A phenylalanine set in a strand, with aromatic and charged neighbours along the same stretch of chain, is the landmark of this site on the RNA 2',3'-cyclic phosphodiesterase of Marinobacter. Nearby lies a helical stretch bearing prolines and valines. The binder in this study was a 73-residue minibinder.

The target sequence was: MPRLFFGLELPEECKGILLDLACGIPGARWQSRDQLHLTLLFLGQVEPERVPSVVTGMDGLPLEAFSLRLRGTGCFGDPEKPRNLWAGVAPEAPVAALHQEVDRRMQGCGFAPETRDFRPHVTLARFGRRKAGSVAAFLDRNQALSTPSFIISSVSLFASTPGKEGSRYEVFARFPLTRSQES

The starting binder was: MRRIMEVYLLKFEVNGEPFDIFILREKEGDEVKYRALIFPPDGDKFVVPKIDEEQFKKLIKKAKSVTVTSLSQ

Co-folded model of the target and the binder:
Amino acid sequence: MPRLFFGLELPEECKGILLDLACGIPGARWQSRDQLHLTLLFLGQVEPERVPSVVTGMDGLPLEAFSLRLRGTGCFGDPEKPRNLWAGVAPEAPVAALHQEVDRRMQGCGFAPETRDFRPHVTLARFGRRKAGSVAAFLDRNQALSTPSFIISSVSLFASTPGKEGSRYEVFARFPLTRSQES
Amino acid sequence: MRRIMEVYLLKFEVNGEPFDIFILREKEGDEVKYRALIFPPDGDKFVVPKIDEEQFKKLIKKAKSVTVTSLSQ
């Protein structure tokens, strides 16, 4: 029952800023500090025998480390009945490049290609179908969200398991990006 | 810079139930480190401990089966 996904870890300072955004929105299930992350690619349930190839398929990522910050807020779904509430990122292009490379490598391991548009985001809260309240006021209040910049220097492989208070995540492996070489 | 050199799949049985451990053997400079991912039989909880070389060797010896895959570079 191992569920795996690739993602980016966030610095503790940025997590603190995001946690301070939580407020009383009907139906909101706010992410905890340990749940905050940016998903690059879900693999879902992975047979144990395939896990080694998932790891080896990530050897030698050709993309350089880059600076990122969290910026802006949004939601998926109707703001009056949202599915989730998220923080955006800037710049998006290097994150999208990572997603595309990870997806390509996982196709080489026999995973189906991702067909949906990739929208980099950090989920702040999730909503149940019947209880979702409006996030319009939250979005208006927090449209200027901006965190300090931080360096993305690796891609993380997360393991997840369901729990009563949402999924639990742990980083199993980290795969370095290349550095800018001055030599 | 830390690099993964090998990944191990160790299979165990506990009370007739499958129990898998994945181990990463990582190199950072001249130092070798081991990180494990353990899925207990009850399936509700997993842990990602650091382990030392003695613990690694004991797990290898006790496993019902061991699969090792090396990373090329």

All structures and outcomes were computed, and statements about binding reflect the quality of predicted interfaces, untested by experiment.

At the outset, the binder laid Val7, Leu9, Phe22 and Leu24 along the target's helical stretch from Pro48 to Val55. Its Phe22, Leu24, Arg35 and Leu37 surrounded the landmark, target Phe172, while its Ile4 reached target Val55 and Phe175. Each candidate was made from the best design so far, called the template, and compared with it.

The first candidate, Leu71Phe, would be expected to bind more weakly than the template. Binder Leu71 had rested against target Thr56 and Asp59, and the phenylalanine kept both while reaching Val55. Elsewhere, binder Arg3 gained a hydrogen bond to the backbone of target Arg174, but Ile4 left target Val55 and Phe175, and Phe22 left target Phe172. The larger ring may have gained its foothold at the expense of neighbouring packing. Leucine was retained.

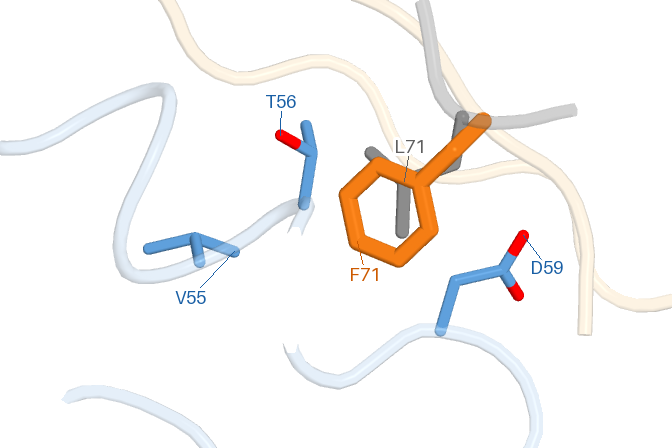
Leu71Phe beside target Val55, Thr56 and Asp59, with the old side chain in gray, the new one in orange and target residues in blue. In every panel, a dashed line is a polar contact in that particular model; the discussion ignores those that don't recur across predictions.

For Leu9Tyr, Arg35Tyr, Lys45Leu and Ser72Leu together, the model expected binding to fall sharply. Binder Leu9 had contacted target Pro48 and Glu49, Arg35 had lain on target Phe172, Lys45 had grazed target Arg168, and the backbone of Ser72 had hydrogen-bonded to target Asp59. The candidate could not be placed reliably on the target, so no single replacement could be blamed, and the template stood.

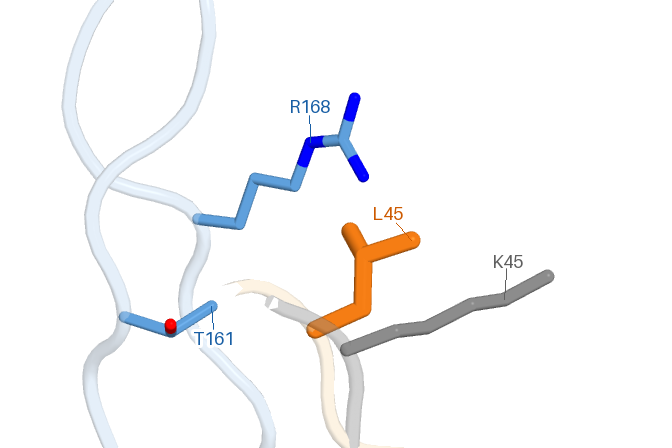
Lys45Leu with target Thr161 and Arg168.

Phe39Val was annotated as affinity-enhancing in the prediction. Both the old ring and the smaller valine at this binder strand position packed against target Pro2, so the contacts did not explain the gain. One possibility was that a compact aliphatic group met the proline without the bulk that a ring had to accommodate. This candidate became the template.

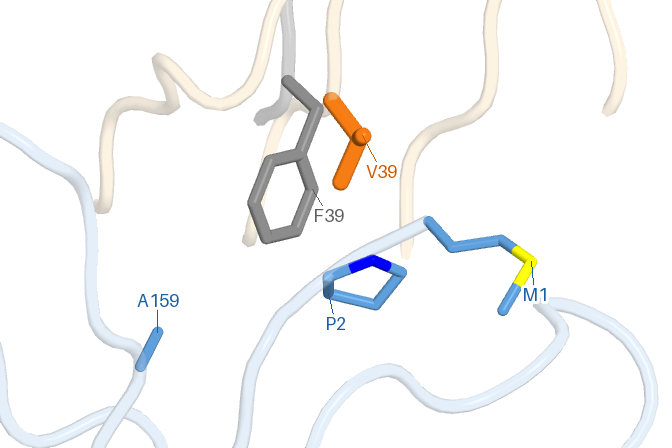
Phe39Val with target Met1, Pro2 and Ala159.

With Ile4Pro introduced, the predicted affinity fell steeply. The isoleucine, in the binder's first strand, had bridged target Val55 and Phe175, whereas proline made no lasting contact. Binder Leu24 and Leu71 also lost target Val55, and Leu9 lost target Pro48, although Arg35 gained a hydrogen bond to the backbone of target Phe172. Proline lacks an amide hydrogen and fits poorly in strands, so it may have disturbed the sheet as well as removing a hydrophobic contact. It was discarded.

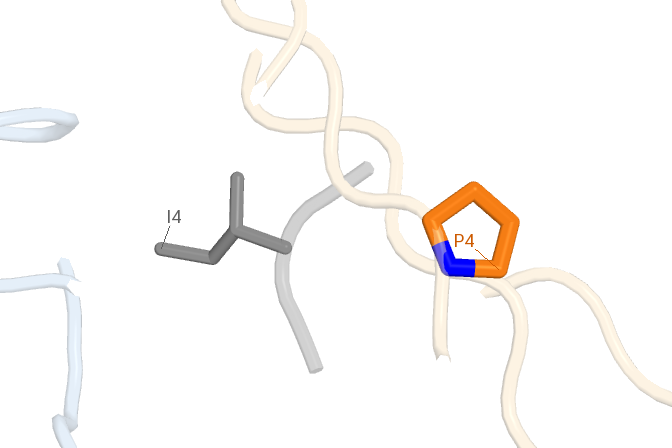
Ile4Pro, with the old binder laid onto the new pose and no target residue near enough to be drawn.

The verdict on Leu24Pro was that much worse binding was likely. Leu24, in the binder's second strand, had joined target Val55 on the helix to Phe172 and Ala173 on the strand. With proline, no dependable complex emerged. Losing a nonpolar bridge and interrupting the sheet's hydrogen bonding were both plausible causes, and the leucine stayed.

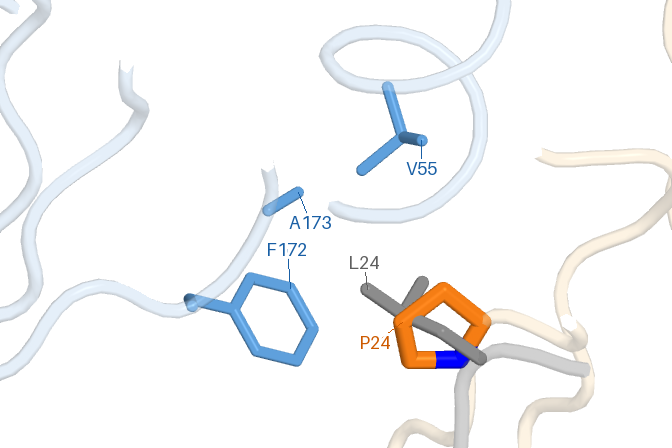
Leu24Pro with target Val55, Phe172 and Ala173.

One would expect the candidate carrying Lys11Leu, Phe22Tyr, Leu37Lys and Ser70Val to bind far more weakly than the template. Binder Lys11 had formed a salt bridge with target Glu49, Phe22 had contacted target Pro48, Val51 and Phe172, Leu37 had also leaned on that phenylalanine, and Ser70 had only brushed target Thr56. The binding arrangement of the candidate was too uncertain to read. Removing an ion pair and putting a charge into nonpolar packing could each have been costly, but their effects were not separated. Nothing was carried forward.

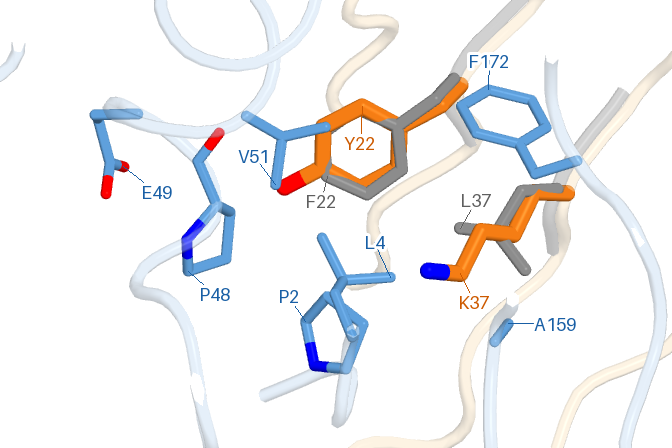
Phe22Tyr and Leu37Lys, with the variant laid onto the earlier design's pose, among target Pro2, Leu4, Pro48, Glu49, Val51, Ala159 and Phe172.

For Asn15Asp with Thr69Tyr, the model expected a large fall in binding. Binder loop position 15 made no regular contact in either form. In the fifth strand, Thr69 had touched target Thr56, and the tyrosine lay against target Pro52 instead. Binder Phe22 gained that proline too, and Phe46 traded target Glu170 for Pro2, while Leu9 lost target Pro48 and Asp44 lost its backbone hydrogen bond to target Thr161. These shifts did not clearly account for so large a decline. The pair was set aside.

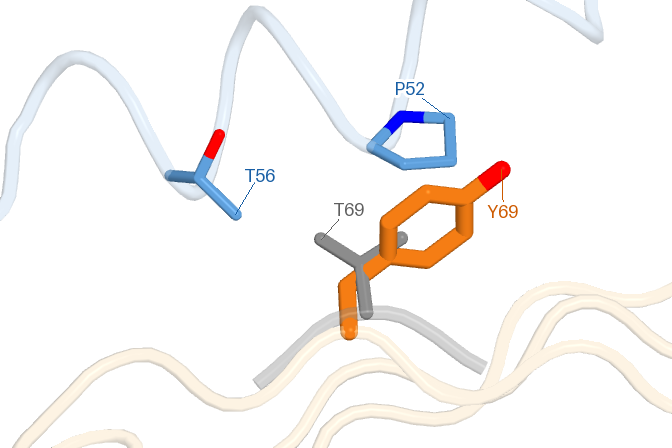
Thr69Tyr with target Pro52 and Thr56.

Pro18Lys with Lys45Ser was predicted to be affinity-lowering. Binder position 18 stayed clear of the target. Loop residue Lys45 had grazed target Thr161, and the serine settled against target Pro2. Nearby, binder Val47 gained a backbone hydrogen bond to target Glu170 and packing with Glu170 and Phe172. However, Ile4 lost target Val55 and Phe175, and Leu9 lost target Pro48, suggesting that one edge of the interface had engaged as others loosened. The template was unchanged.

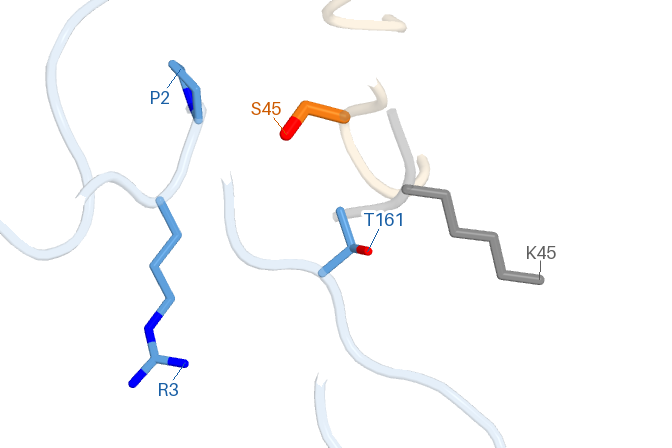
Lys45Ser with target Pro2, Arg3 and Thr161.

With Pro18Lys, Lys45Ser, Gln55Glu and Thr69Tyr introduced together, the computed affinity rose. Binder Ser45 again met target Pro2, Val47 again hydrogen-bonded to target Glu170, and Tyr69 again moved from target Thr56 to Pro52, joined there by Phe22. Binder Leu9 and Asp20 lost target Pro48, and Asp44 lost its bond to target Thr161, but this time Ile4 kept its contacts. Neither position 18 nor position 55, in the binder's helix, engaged the target.

Three of these replacements had already appeared in unsuccessful candidates, so their value evidently depended on context. An aromatic face suits a proline ring, yet no comparison isolated Tyr69 or any of the others. All four entered the template.

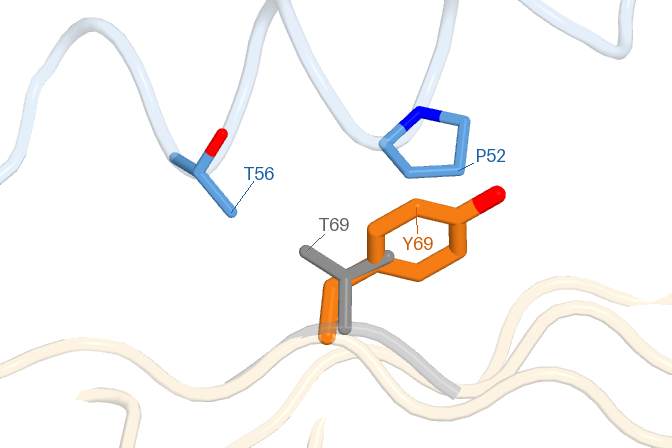
Thr69Tyr beside target Pro52 and Thr56.

For Leu9Tyr with Val39Leu, the short answer was that better binding was likely. Binder Leu9 by now only skimmed target Pro52, whereas tyrosine spanned Pro48, Glu49 and Pro52. Binder Leu39 kept the valine's contact with target Pro2 and extended to Pro48. Both replacements thus restored cover to Pro48, which probably outweighed the departure of binder Leu37 and Ser45 from target Pro2 and of Gln73 from target Asp59. The credit belonged to the pair, and both were adopted.

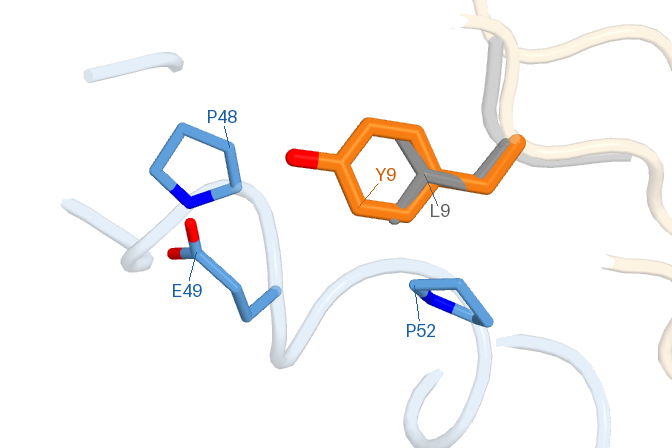
Leu9Tyr with target Pro48, Glu49 and Pro52.

One would expect the Tyr9His and Phe22Tyr candidate to bind about as tightly as the template. The smaller histidine kept target Glu49 and Pro52 but gave up Pro48. Binder Tyr22 preserved the phenylalanine's packing on target Pro48, Val51 and Pro52, added Phe172, and hydrogen-bonded to the backbone of Pro48. Binder Lys11 also regained its salt bridge with target Glu49. Gains and losses may have cancelled, and the template was kept.

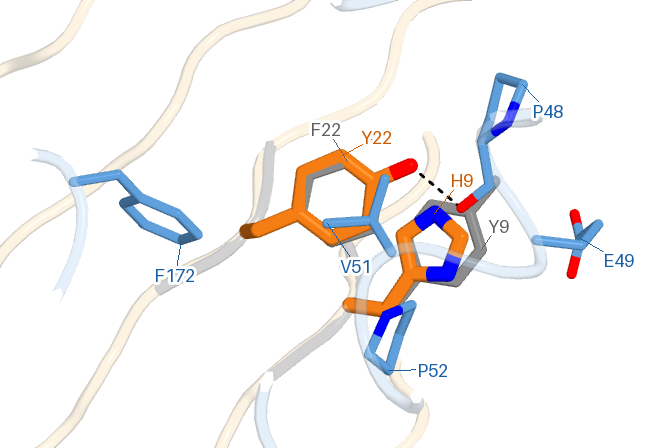
Phe22Tyr and Tyr9His with target Pro48, Glu49, Val51, Pro52 and Phe172.

For Ile4Phe, Tyr9Arg, Phe22Met and Leu39Phe, the model expected binding to drop greatly. Binder Phe4 failed to hold the isoleucine's partners, target Val55 and Phe175, although neighbouring Met5 picked up the latter. Arg9 kept target Glu49 but neither proline. Met22 reproduced the old ring's contacts, and Phe39 added target Val51. Elsewhere, binder Leu24 lost target Val55 and Ser72 lost a hydrogen bond to target Asp59. Thinner packing along the target helix was a plausible cause, though it could not be assigned to one replacement. None was kept.

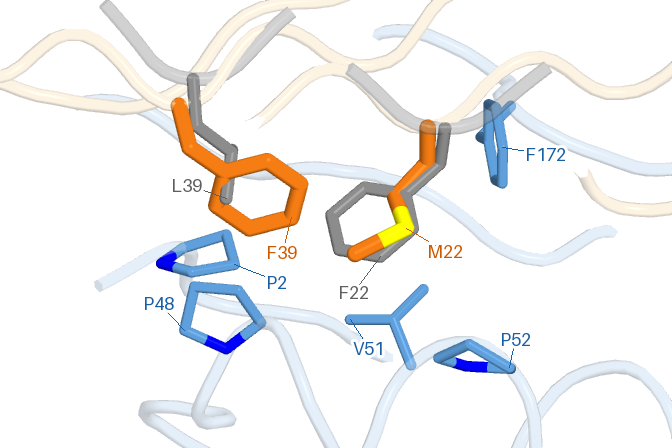
Phe22Met and Leu39Phe with target Pro2, Pro48, Val51, Pro52 and Phe172.

The combination of Arg2Ile, Ile4Met, Ala36Gly and Ser72Gln was classed as affinity-lowering by prediction. Binder Ile2 lacked the arginine's slight contact with target Pro176, and Met4, like proline and phenylalanine before it, did not hold target Val55 or Phe175. Gly36 grazed target Phe172 much as alanine had. Gln72 kept the backbone hydrogen bond to target Asp59 but lost the one made by the serine side chain. Binder Met1, Leu24 and Arg35 also shed contacts. The pattern suggested that the β-branched isoleucine fitted its place particularly well, and the template remained.

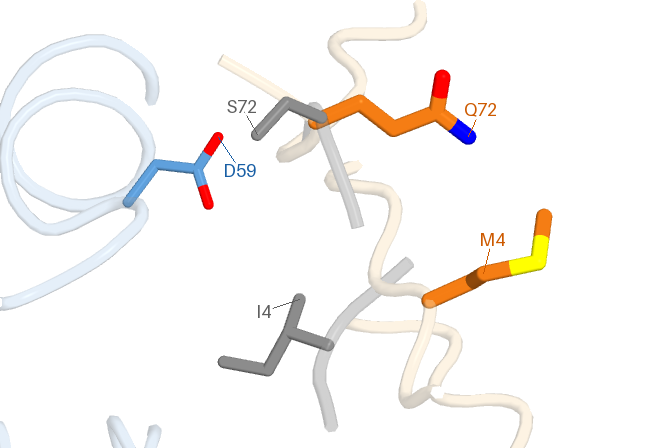
Ile4Met and Ser72Gln, with the old binder laid onto the new pose and target Asp59 drawn.

With Arg2Ser, Arg35Lys, Ile60Leu and Tyr69Leu introduced, the modelled affinity held roughly steady. Binder Ser2 lost a marginal contact with target Pro176, and helix position 60 remained away from the interface. Lys35 gave up the arginine's hydrogen bond to the backbone of target Val171, but still lay on Phe172, close to the like charge of Arg174. Leu69 covered target Pro52 and added Thr56, suggesting that an aromatic ring was not essential there. Binder Lys11 paired with target Glu49, and Phe22 reached target Phe172. Without a clear gain, the template was retained.

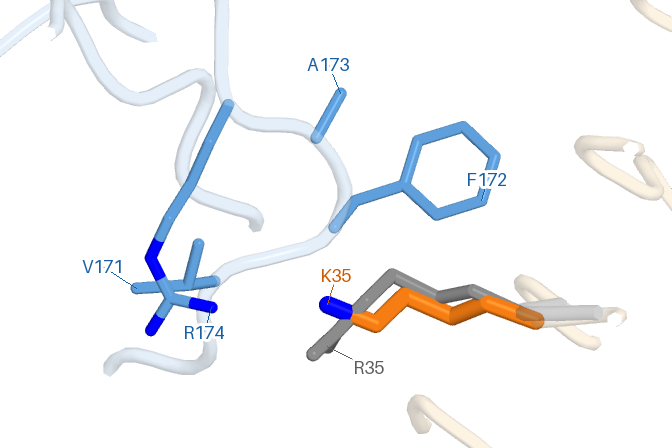
Arg35Lys with target Val171, Phe172, Ala173 and Arg174.

The outlook for Met1Val, Tyr9Trp, Ala36Leu and Leu39Val was that worse binding was likely. Binder Val1 lost the methionine's hold on target Pro176 and merely brushed Arg179, while Leu36 remained peripheral to target Phe172. Despite its size, Trp9 touched only target Glu49, and Val39 kept target Pro2 but no longer reached Pro48. Binder Ile4 lost target Val55 and Phe175, and Val7 lost target Pro52. Uncovering the helical prolines probably contributed to the decline, and the candidate was dropped.

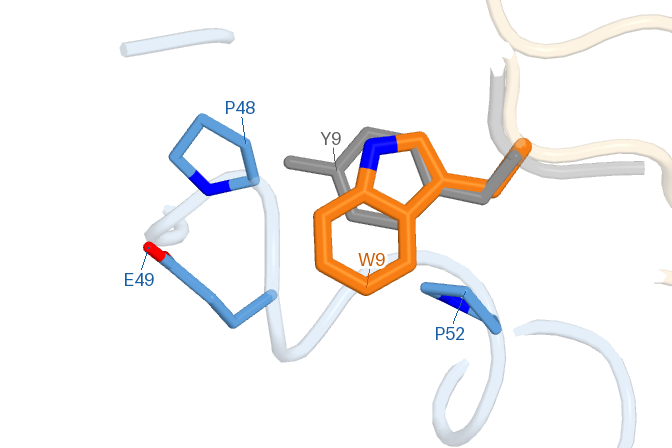
Tyr9Trp with target Pro48, Glu49 and Pro52.

The best design overall was therefore the template completed by Leu9Tyr and Val39Leu. It differed from the start by Leu9Tyr, Pro18Lys, Phe39Leu, Lys45Ser, Gln55Glu and Thr69Tyr, had a confidently modelled interface, and was predicted to bind far better than the starting binder.

Its sequence was: MRRIMEVYYLKFEVNGEKFDIFILREKEGDEVKYRALILPPDGDSFVVPKIDEEEFKKLIKKAKSVTVYSLSQ

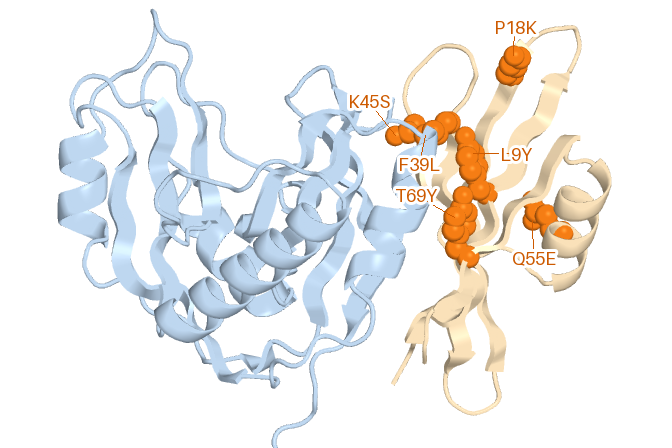
The final complex, with the target in pale blue, the binder in pale orange and the side chains that differ from the start as orange spheres.

For this target, the predictions favored continuous, largely nonpolar cover of Pro48, Val51, Pro52 and Val55, joined to packing on Pro2, Phe172 and Phe175. On the binder, that meant isoleucine at 4, valine at 7, tyrosine at 9, phenylalanine at 22 and leucine at 24, 37 and 71. Position 39 did best with an aliphatic side chain, leucine when paired with Tyr9. Histidine at 9 with tyrosine at 22 was tolerated, as were lysine at 35 and leucine at 69 within a larger set. Hydrogen bonds from binder Arg35, Val47 and Ser72 to target Val171, Glu170 and Asp59, respectively, secured the margins of the modelled interface.

The predictions disfavored proline at binder strand positions 4 and 24 and phenylalanine at 39 and 71. Less certainly, since these came in combinations, they disfavored other substitutes for Ile4, arginine or tryptophan at 9, and a charge at 37. Added bulk tended to pay only when it covered more of the target while leaving the neighbouring packing largely in place.